Antibody variants against an AlpA family phage regulatory protein

The target is an AlpA family phage regulatory protein from Vibrionaceae: MDNEKPKLISMDSLLIRYSPFAKKDGENFTKKGLYNWRKNRSYPEPVITTPRLVWRIADVEAWEIEQGYDFL

The starting binder is an antibody Fv: VH: QVQLVQSGAEVKKPGASVKVSCKASGYIFTNYIINWVRQAPRQGLEWMGMIFIALGRTRYAQKFKDRVTMTRDTSTSTVYMELSSLRSEDTAVYYCARPAPGNPEIIGAYWGQGTLVTVSS VL: DIVMTQTPLSLSVTPGQPASISCRSSESVLMSNGDNRLYWYLHKPGQPPQLLIYLASNRASGVPDRFSGSGSGTDFTLKISRVEAEDVGVYYCMQNRHGTATFGGGTKVEIK

Every structure and binding outcome here comes from prediction, not measurement.

If we swap in L:Ser32Pro, does the binder hold the target any differently? Yes, it is predicted to hold on better. (H: and L: mark the binder's heavy and light chains, unprefixed residues are the target's, and each chain is numbered sequentially.) In CDR-L1, serine and proline both only graze Glu66, so the contacts do not explain the gain, though proline may stiffen the loop. The mutation joins the parent sequence, the running best on which each trial builds.

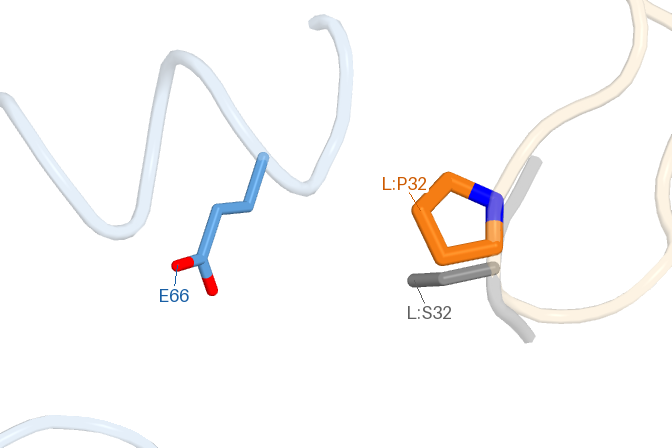
L:Ser32Pro beside the target's Glu66, with the old side chain in gray, the new one in orange and the target in blue. Here and below, any dashes link polar atoms that lie close in one sampled model; only those that persist from model to model count as bonds in the text.

Is H:Phe52His good or bad for binding? Good: predicted affinity rises. In CDR-H2, phenylalanine rests against the target's Arg17 and Pro20. Histidine instead forms a hydrogen bond to the Arg17 backbone, and nearby H:Leu55 settles against Arg17. A smaller ring with polar nitrogens probably suits a spot where the target's backbone is within reach. This mutation is carried forward.

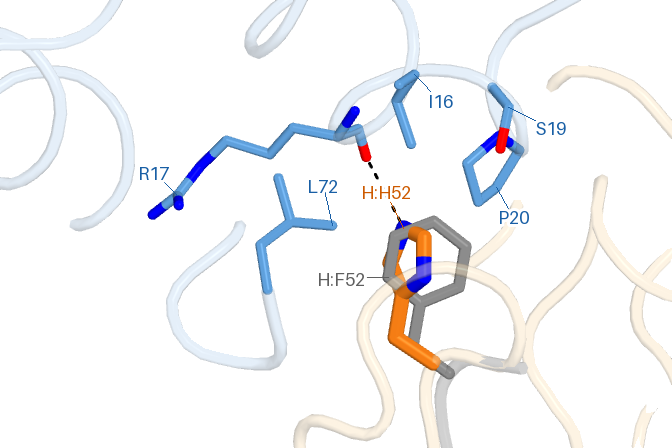
H:Phe52His with the target's Ile16, Arg17, Ser19, Pro20 and Leu72.

What does H:Leu55Phe do to binding? It reduces it, according to the prediction. Leucine at this CDR-H2 position leans on Arg17, while phenylalanine reaches both Ile16 and Arg17. Elsewhere, however, H:Asn31 loses its hydrogen bond to Asn28. The larger ring may gain its extra contact at the expense of the neighboring loop's fit. Leucine stays.

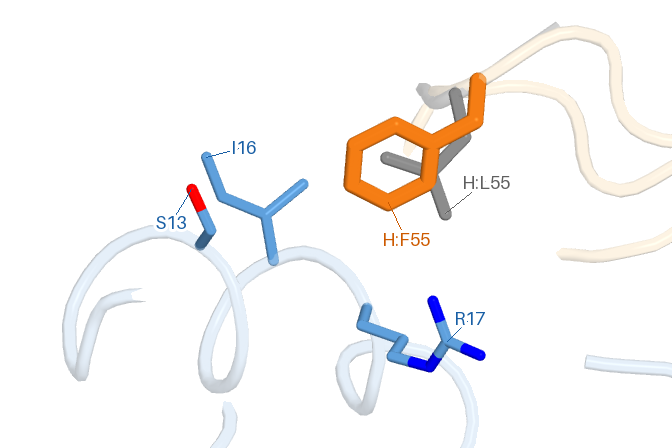
H:Leu55Phe with the target's Ser13, Ile16 and Arg17.

Is a variant with H:Gly102Thr and L:Arg37Gln a weaker or stronger partner? Much weaker, the prediction suggests. H:Gly102 in CDR-H3 makes backbone-to-backbone hydrogen bonds with Pro20 and Ala22. Threonine keeps the first and touches Lys23, but loses the bond to Ala22. In CDR-L1, L:Arg37 bonds to the backbone of Gln67 and Gly68, which the shorter glutamine hardly reaches. A new contact between L:Pro32 and Glu66 does not compensate. Either mutation could be responsible, and neither is kept.

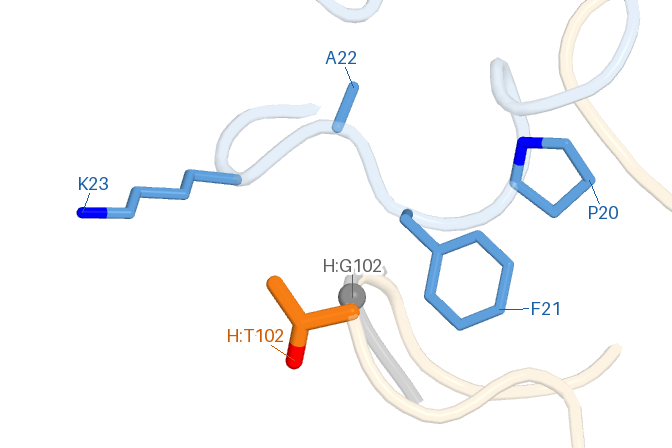
H:Gly102Thr with the target's Pro20, Phe21, Ala22 and Lys23.

Does the grip change if we introduce H:Ile33Tyr and L:Gly99Val? Yes, the modelled grip improves. In CDR-H1, isoleucine touches only Phe71, whereas tyrosine spans Pro20 and Phe71. In CDR-L3, glycine merely skims Gly68 and Phe71, while valine sits against Asp70 and Phe71. Both mutations plausibly help bury the target's aromatic ring, though this trial cannot divide the credit.

The surroundings shift too. H:Thr30 takes over a backbone hydrogen bond to Ser19 from H:Asn31, which now rests on Ala22 instead of Ser19. H:Ile28 gains contact with Glu27, and H:Leu55 leaves Arg17. Both mutations enter the parent sequence.

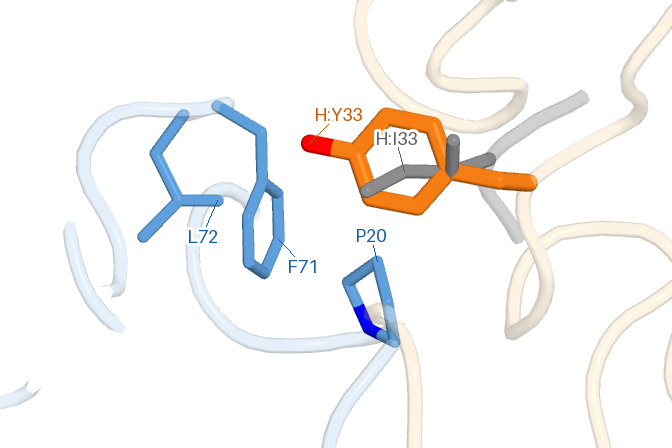
H:Ile33Tyr with the target's Pro20, Phe71 and Leu72.

Are H:Ala54Val and H:Leu55Lys together a good or a bad move? A bad one, as predicted binding drops sharply. Alanine lightly brushes Ile16 and Ser19, and valine finds no stable contact. Leucine lies against Ile16, whereas lysine bonds to the Leu72 backbone and brings a positive charge close to Arg17. The hydrogen bonds from H:Thr30 to Ser19 and from H:His52 to Arg17 disappear, although H:Tyr32 gains contact with Pro20 and L:Arg37 with Gly68. Charge repulsion is a plausible cause, but the added bulk of valine could also disturb CDR-H2. The parent sequence is unchanged.

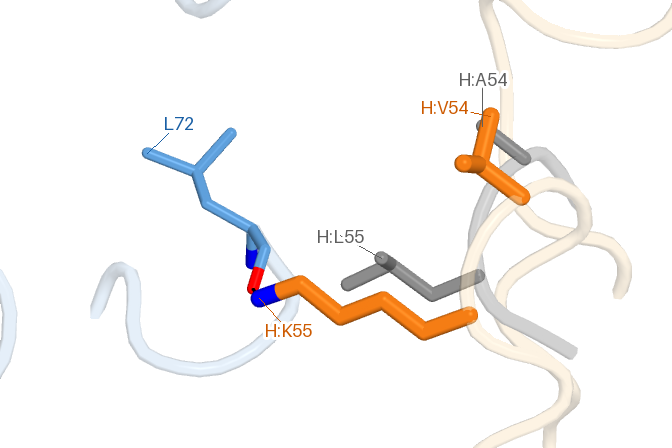
H:Leu55Lys and H:Ala54Val with the target's Leu72, the old binder laid onto the new pose.

What is the consequence of combining H:Arg59Gly with H:Arg98Gly? Greatly reduced binding is predicted. In the parent sequence, H:Arg59 in CDR-H2 bonds to the backbone of Asp70 and Phe71, and H:Arg98 in CDR-H3 forms a salt bridge with Asp25. The variant cannot be placed reliably on the target, so its contacts are unknown. Glycine has no side chain to replace either interaction and may also loosen the loops. Which loss matters more is unresolved, and both arginines stay.

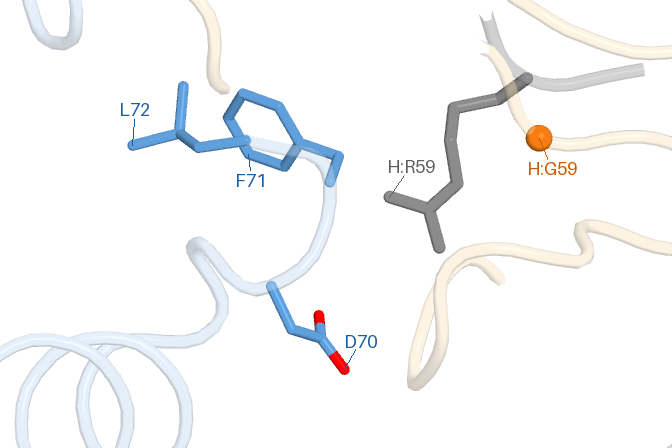
H:Arg59Gly with the target's Asp70, Phe71 and Leu72.

Do H:Thr30Asn and H:Tyr33Phe make a weaker or stronger partner? Apparently neither, with computed binding about the same. Asparagine preserves the bond to Ser19, which uses the binder's backbone, and phenylalanine covers Pro20 and Phe71 as tyrosine does. H:Ile28 loses contact with Glu27 and H:Arg59 loses its bond to Phe71, at no evident net cost. This suggests that the ring of H:Tyr33 matters more than its hydroxyl. The pair is not adopted.

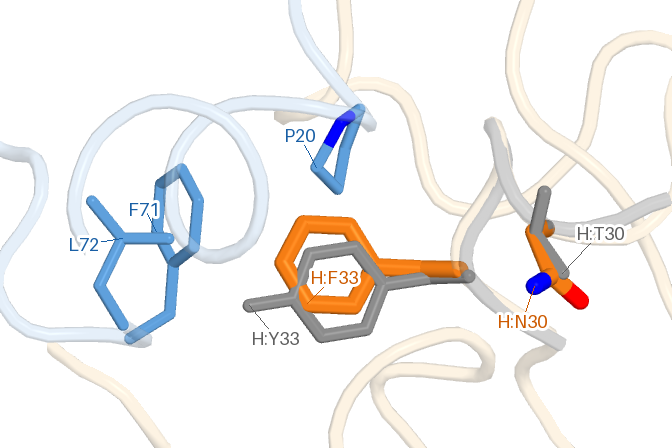
H:Tyr33Phe and H:Thr30Asn with the target's Pro20, Phe71 and Leu72.

With L:Arg37Leu swapped in, does the binder hold on any differently? Yes, it is predicted to lose much of its hold. Arginine donates a hydrogen bond to the Gly68 backbone, while leucine cannot and makes no lasting contact. H:Leu55 regains Arg17, but H:Ile28 loses Glu27, H:Asn31 loses Ala22, and H:Arg57 loses its bond to Leu72. Together with the earlier glutamine variant, this suggests that the position needs both long reach and a hydrogen bond donor. Arginine is retained.

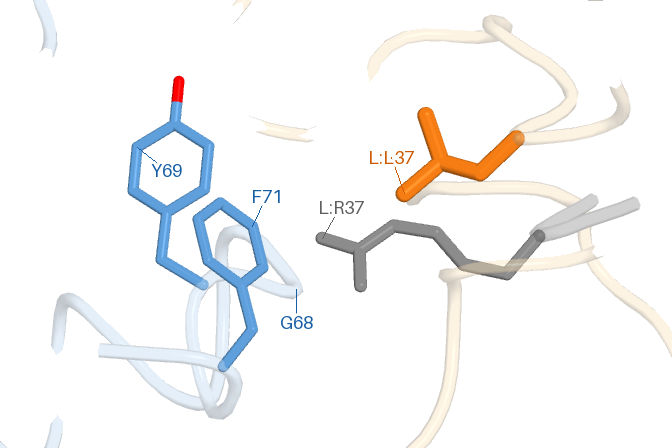
L:Arg37Leu with the target's Gly68, Tyr69 and Phe71.

Is H:Asn31His good or bad news for affinity? Bad news: the predicted drop is large. Asparagine in CDR-H1 touches Ala22 and bonds to Asn28 and the Glu27 backbone. Histidine keeps both bonds, rests against Asn28 instead of Ala22, and takes the Ser19 backbone bond from H:Thr30. H:Ile28 loses Glu27 and H:His52 loses Pro20, while H:Tyr33 gains Leu72 and H:Leu55 gains Arg17. These exchanges do not clearly explain so large a fall, though the ring may be too bulky here. Asparagine stays.

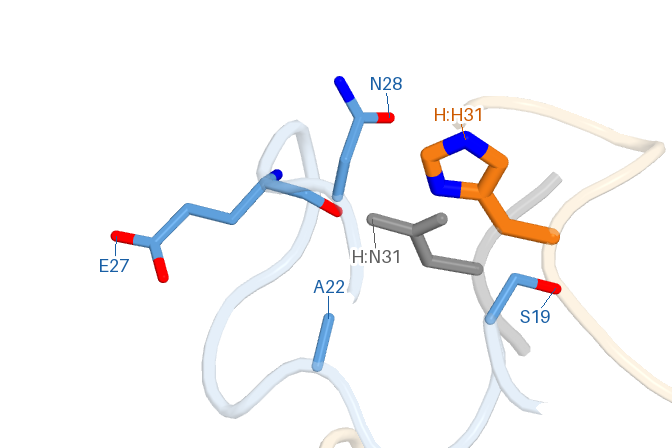
H:Asn31His with the target's Ser19, Ala22, Glu27 and Asn28.

How does L:Val99Thr affect binding? The prediction is reduced binding. Valine nestles against Asp70 and Phe71, but threonine only grazes Asp70. The two side chains have nearly the same shape, with a hydroxyl replacing a methyl, so the result points to a preference for nonpolar surface beside Phe71. The parent sequence keeps valine.

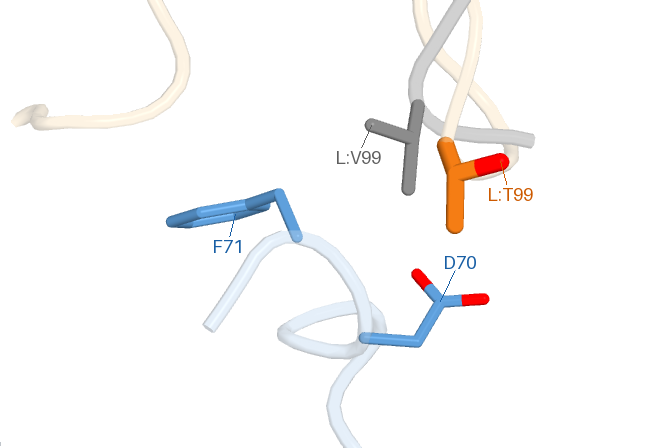
L:Val99Thr with the target's Asp70 and Phe71.

Is the binder weaker or stronger with H:Ile28Thr and H:Asn31Asp? Far weaker, it appears from the model. Isoleucine lies across Gly26 and Glu27, and threonine exchanges that for a backbone hydrogen bond to Asp25. Aspartate loses the asparagine's contacts with Ala22, Glu27 and Asn28, and puts a negative charge near Asp25. L:Val99 also slips off Phe71. Repulsion from this acidic loop probably contributes, but the trial does not separate the two mutations. Both are dropped.

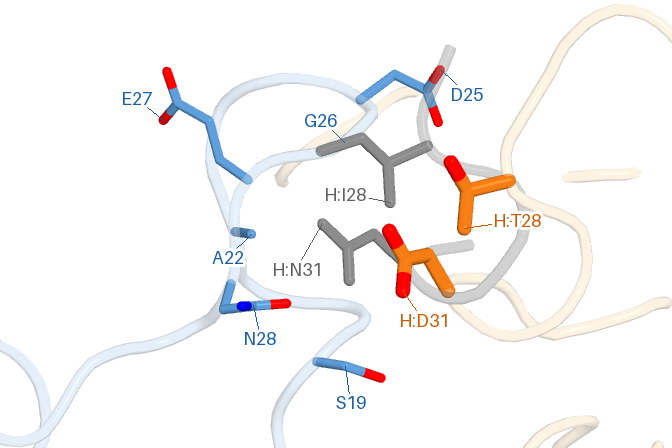
H:Asn31Asp and H:Ile28Thr with target residues including Asp25, Gly26, Glu27 and Asn28.

If we put in H:Arg57Leu and L:Arg97Gly, does the hold change? Yes, it is expected to loosen greatly. H:Arg57 in CDR-H2 bonds to the Leu72 backbone despite lying near the positively charged Arg17. Leucine removes that like-charge pairing but has no consistent contact of its own. In CDR-L3, L:Arg97 and its glycine replacement both just brush Asp70. Nearby, L:Val99 loses Asp70 and Phe71, while L:Pro32 gains Glu66. The missing hydrogen bond, a more flexible CDR-L3, or both could account for the result. Neither mutation is carried forward.

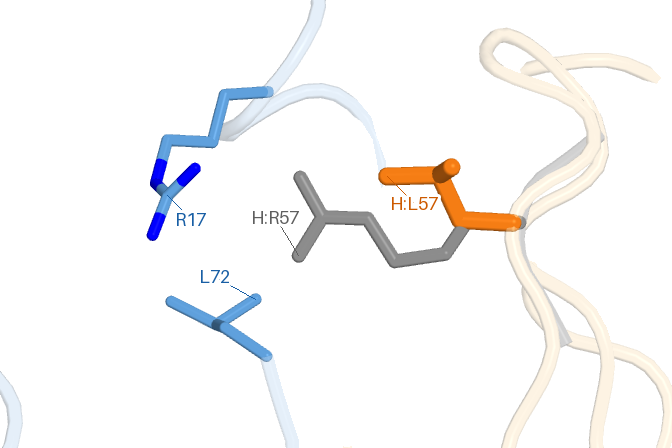
H:Arg57Leu with the target's Arg17 and Leu72.

Is pairing H:Ala54Pro with H:Glu105Leu good or bad for binding? Bad, with a steep fall in computed affinity. Like alanine, proline only skims Ile16 and Ser19, and it adds a faint touch on Pro20. In CDR-H3, leucine keeps the glutamate's contact with Phe71 and adds Tyr69. Yet CDR-H1 suffers, as H:Ile28 loses Glu27 and H:Asn31 loses both Ala22 and its bond to Asn28. Either mutation may shift the binder enough to outweigh the extra nonpolar contact. The parent sequence stands.

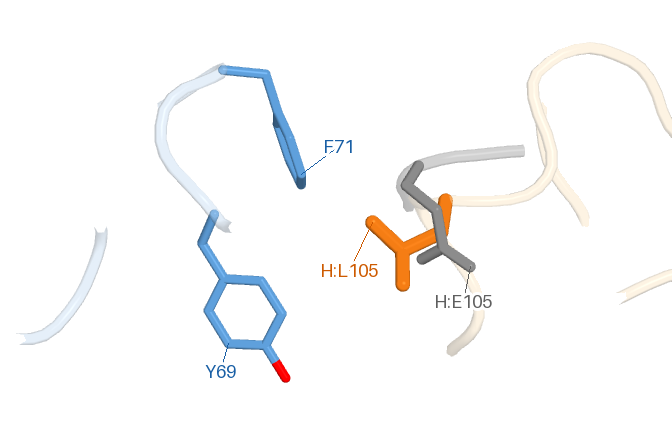
H:Glu105Leu with the target's Tyr69 and Phe71.

What does H:Arg57Phe alone mean for binding? A large reduction is predicted. Phenylalanine rests against Leu72 but cannot make the arginine's hydrogen bond to its backbone. H:Arg59 also loses its bond to Asp70, L:Val99 loses Phe71 and H:Asn31 loses Ala22, while H:Leu55 gains Arg17. As the leucine variant also suggests, anchoring the end of the target's chain seems worth more than relieving the like charges near Arg17. Arginine stays.

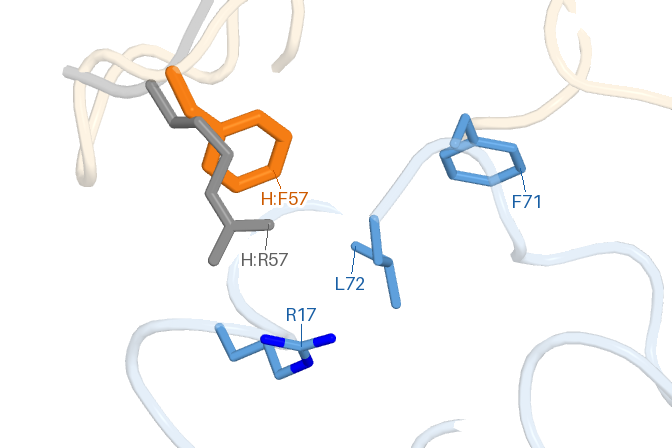
H:Arg57Phe with the target's Arg17, Phe71 and Leu72.

The best design overall carries L:Ser32Pro, H:Phe52His, H:Ile33Tyr and L:Gly99Val. It is predicted to bind far better than the start, and its interface is modelled with confidence.

Its sequence is: VH: QVQLVQSGAEVKKPGASVKVSCKASGYIFTNYYINWVRQAPRQGLEWMGMIHIALGRTRYAQKFKDRVTMTRDTSTSTVYMELSSLRSEDTAVYYCARPAPGNPEIIGAYWGQGTLVTVSS VL: DIVMTQTPLSLSVTPGQPASISCRSSESVLMPNGDNRLYWYLHKPGQPPQLLIYLASNRASGVPDRFSGSGSGTDFTLKISRVEAEDVGVYYCMQNRHVTATFGGGTKVEIK

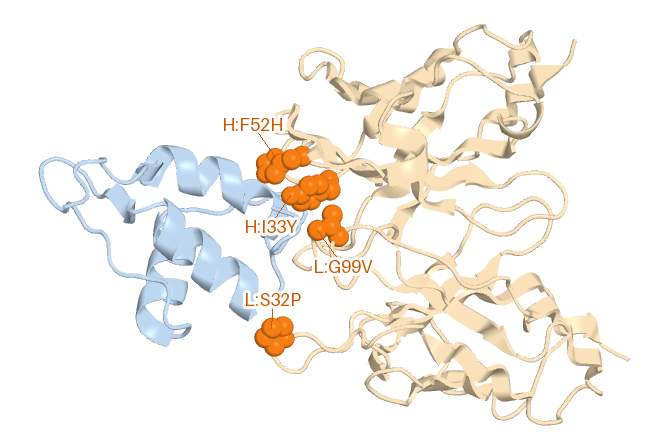
The whole final complex, with the target in pale blue, the binder in pale orange and the side chains that differ from the start as orange spheres.

The predictions favor a binder that surrounds the target's Pro20 and Phe71 with nonpolar surface. That means an aromatic ring at H:33, where tyrosine and phenylalanine both seem to serve, and valine rather than threonine at L:99, alongside the unchanged H:Met50 and H:Pro104. Around this patch, they favor side chains that hydrogen bond to the target's backbone: histidine at H:52 for Arg17, arginine at L:37 for Gly68, and arginine at H:57 for Leu72. The acidic loop from Asp25 to Asn28 is best met by a small, neutral asparagine at H:31. Proline at L:32 is also favored, for reasons the contacts leave open.

On the weaker evidence of paired mutations, the predictions support keeping H:Arg98 for its salt bridge to Asp25, H:Arg59 for the backbone of Asp70 and Phe71, H:Gly102 for its backbone bond to Ala22, and H:Ile28 against Gly26 and Glu27. They disfavor rings at H:31 and H:55 and, more tentatively, a new negative charge near Asp25 or an added positive charge near Arg17. They weigh heavily against replacing H:Arg57 or L:Arg37 with hydrophobic side chains.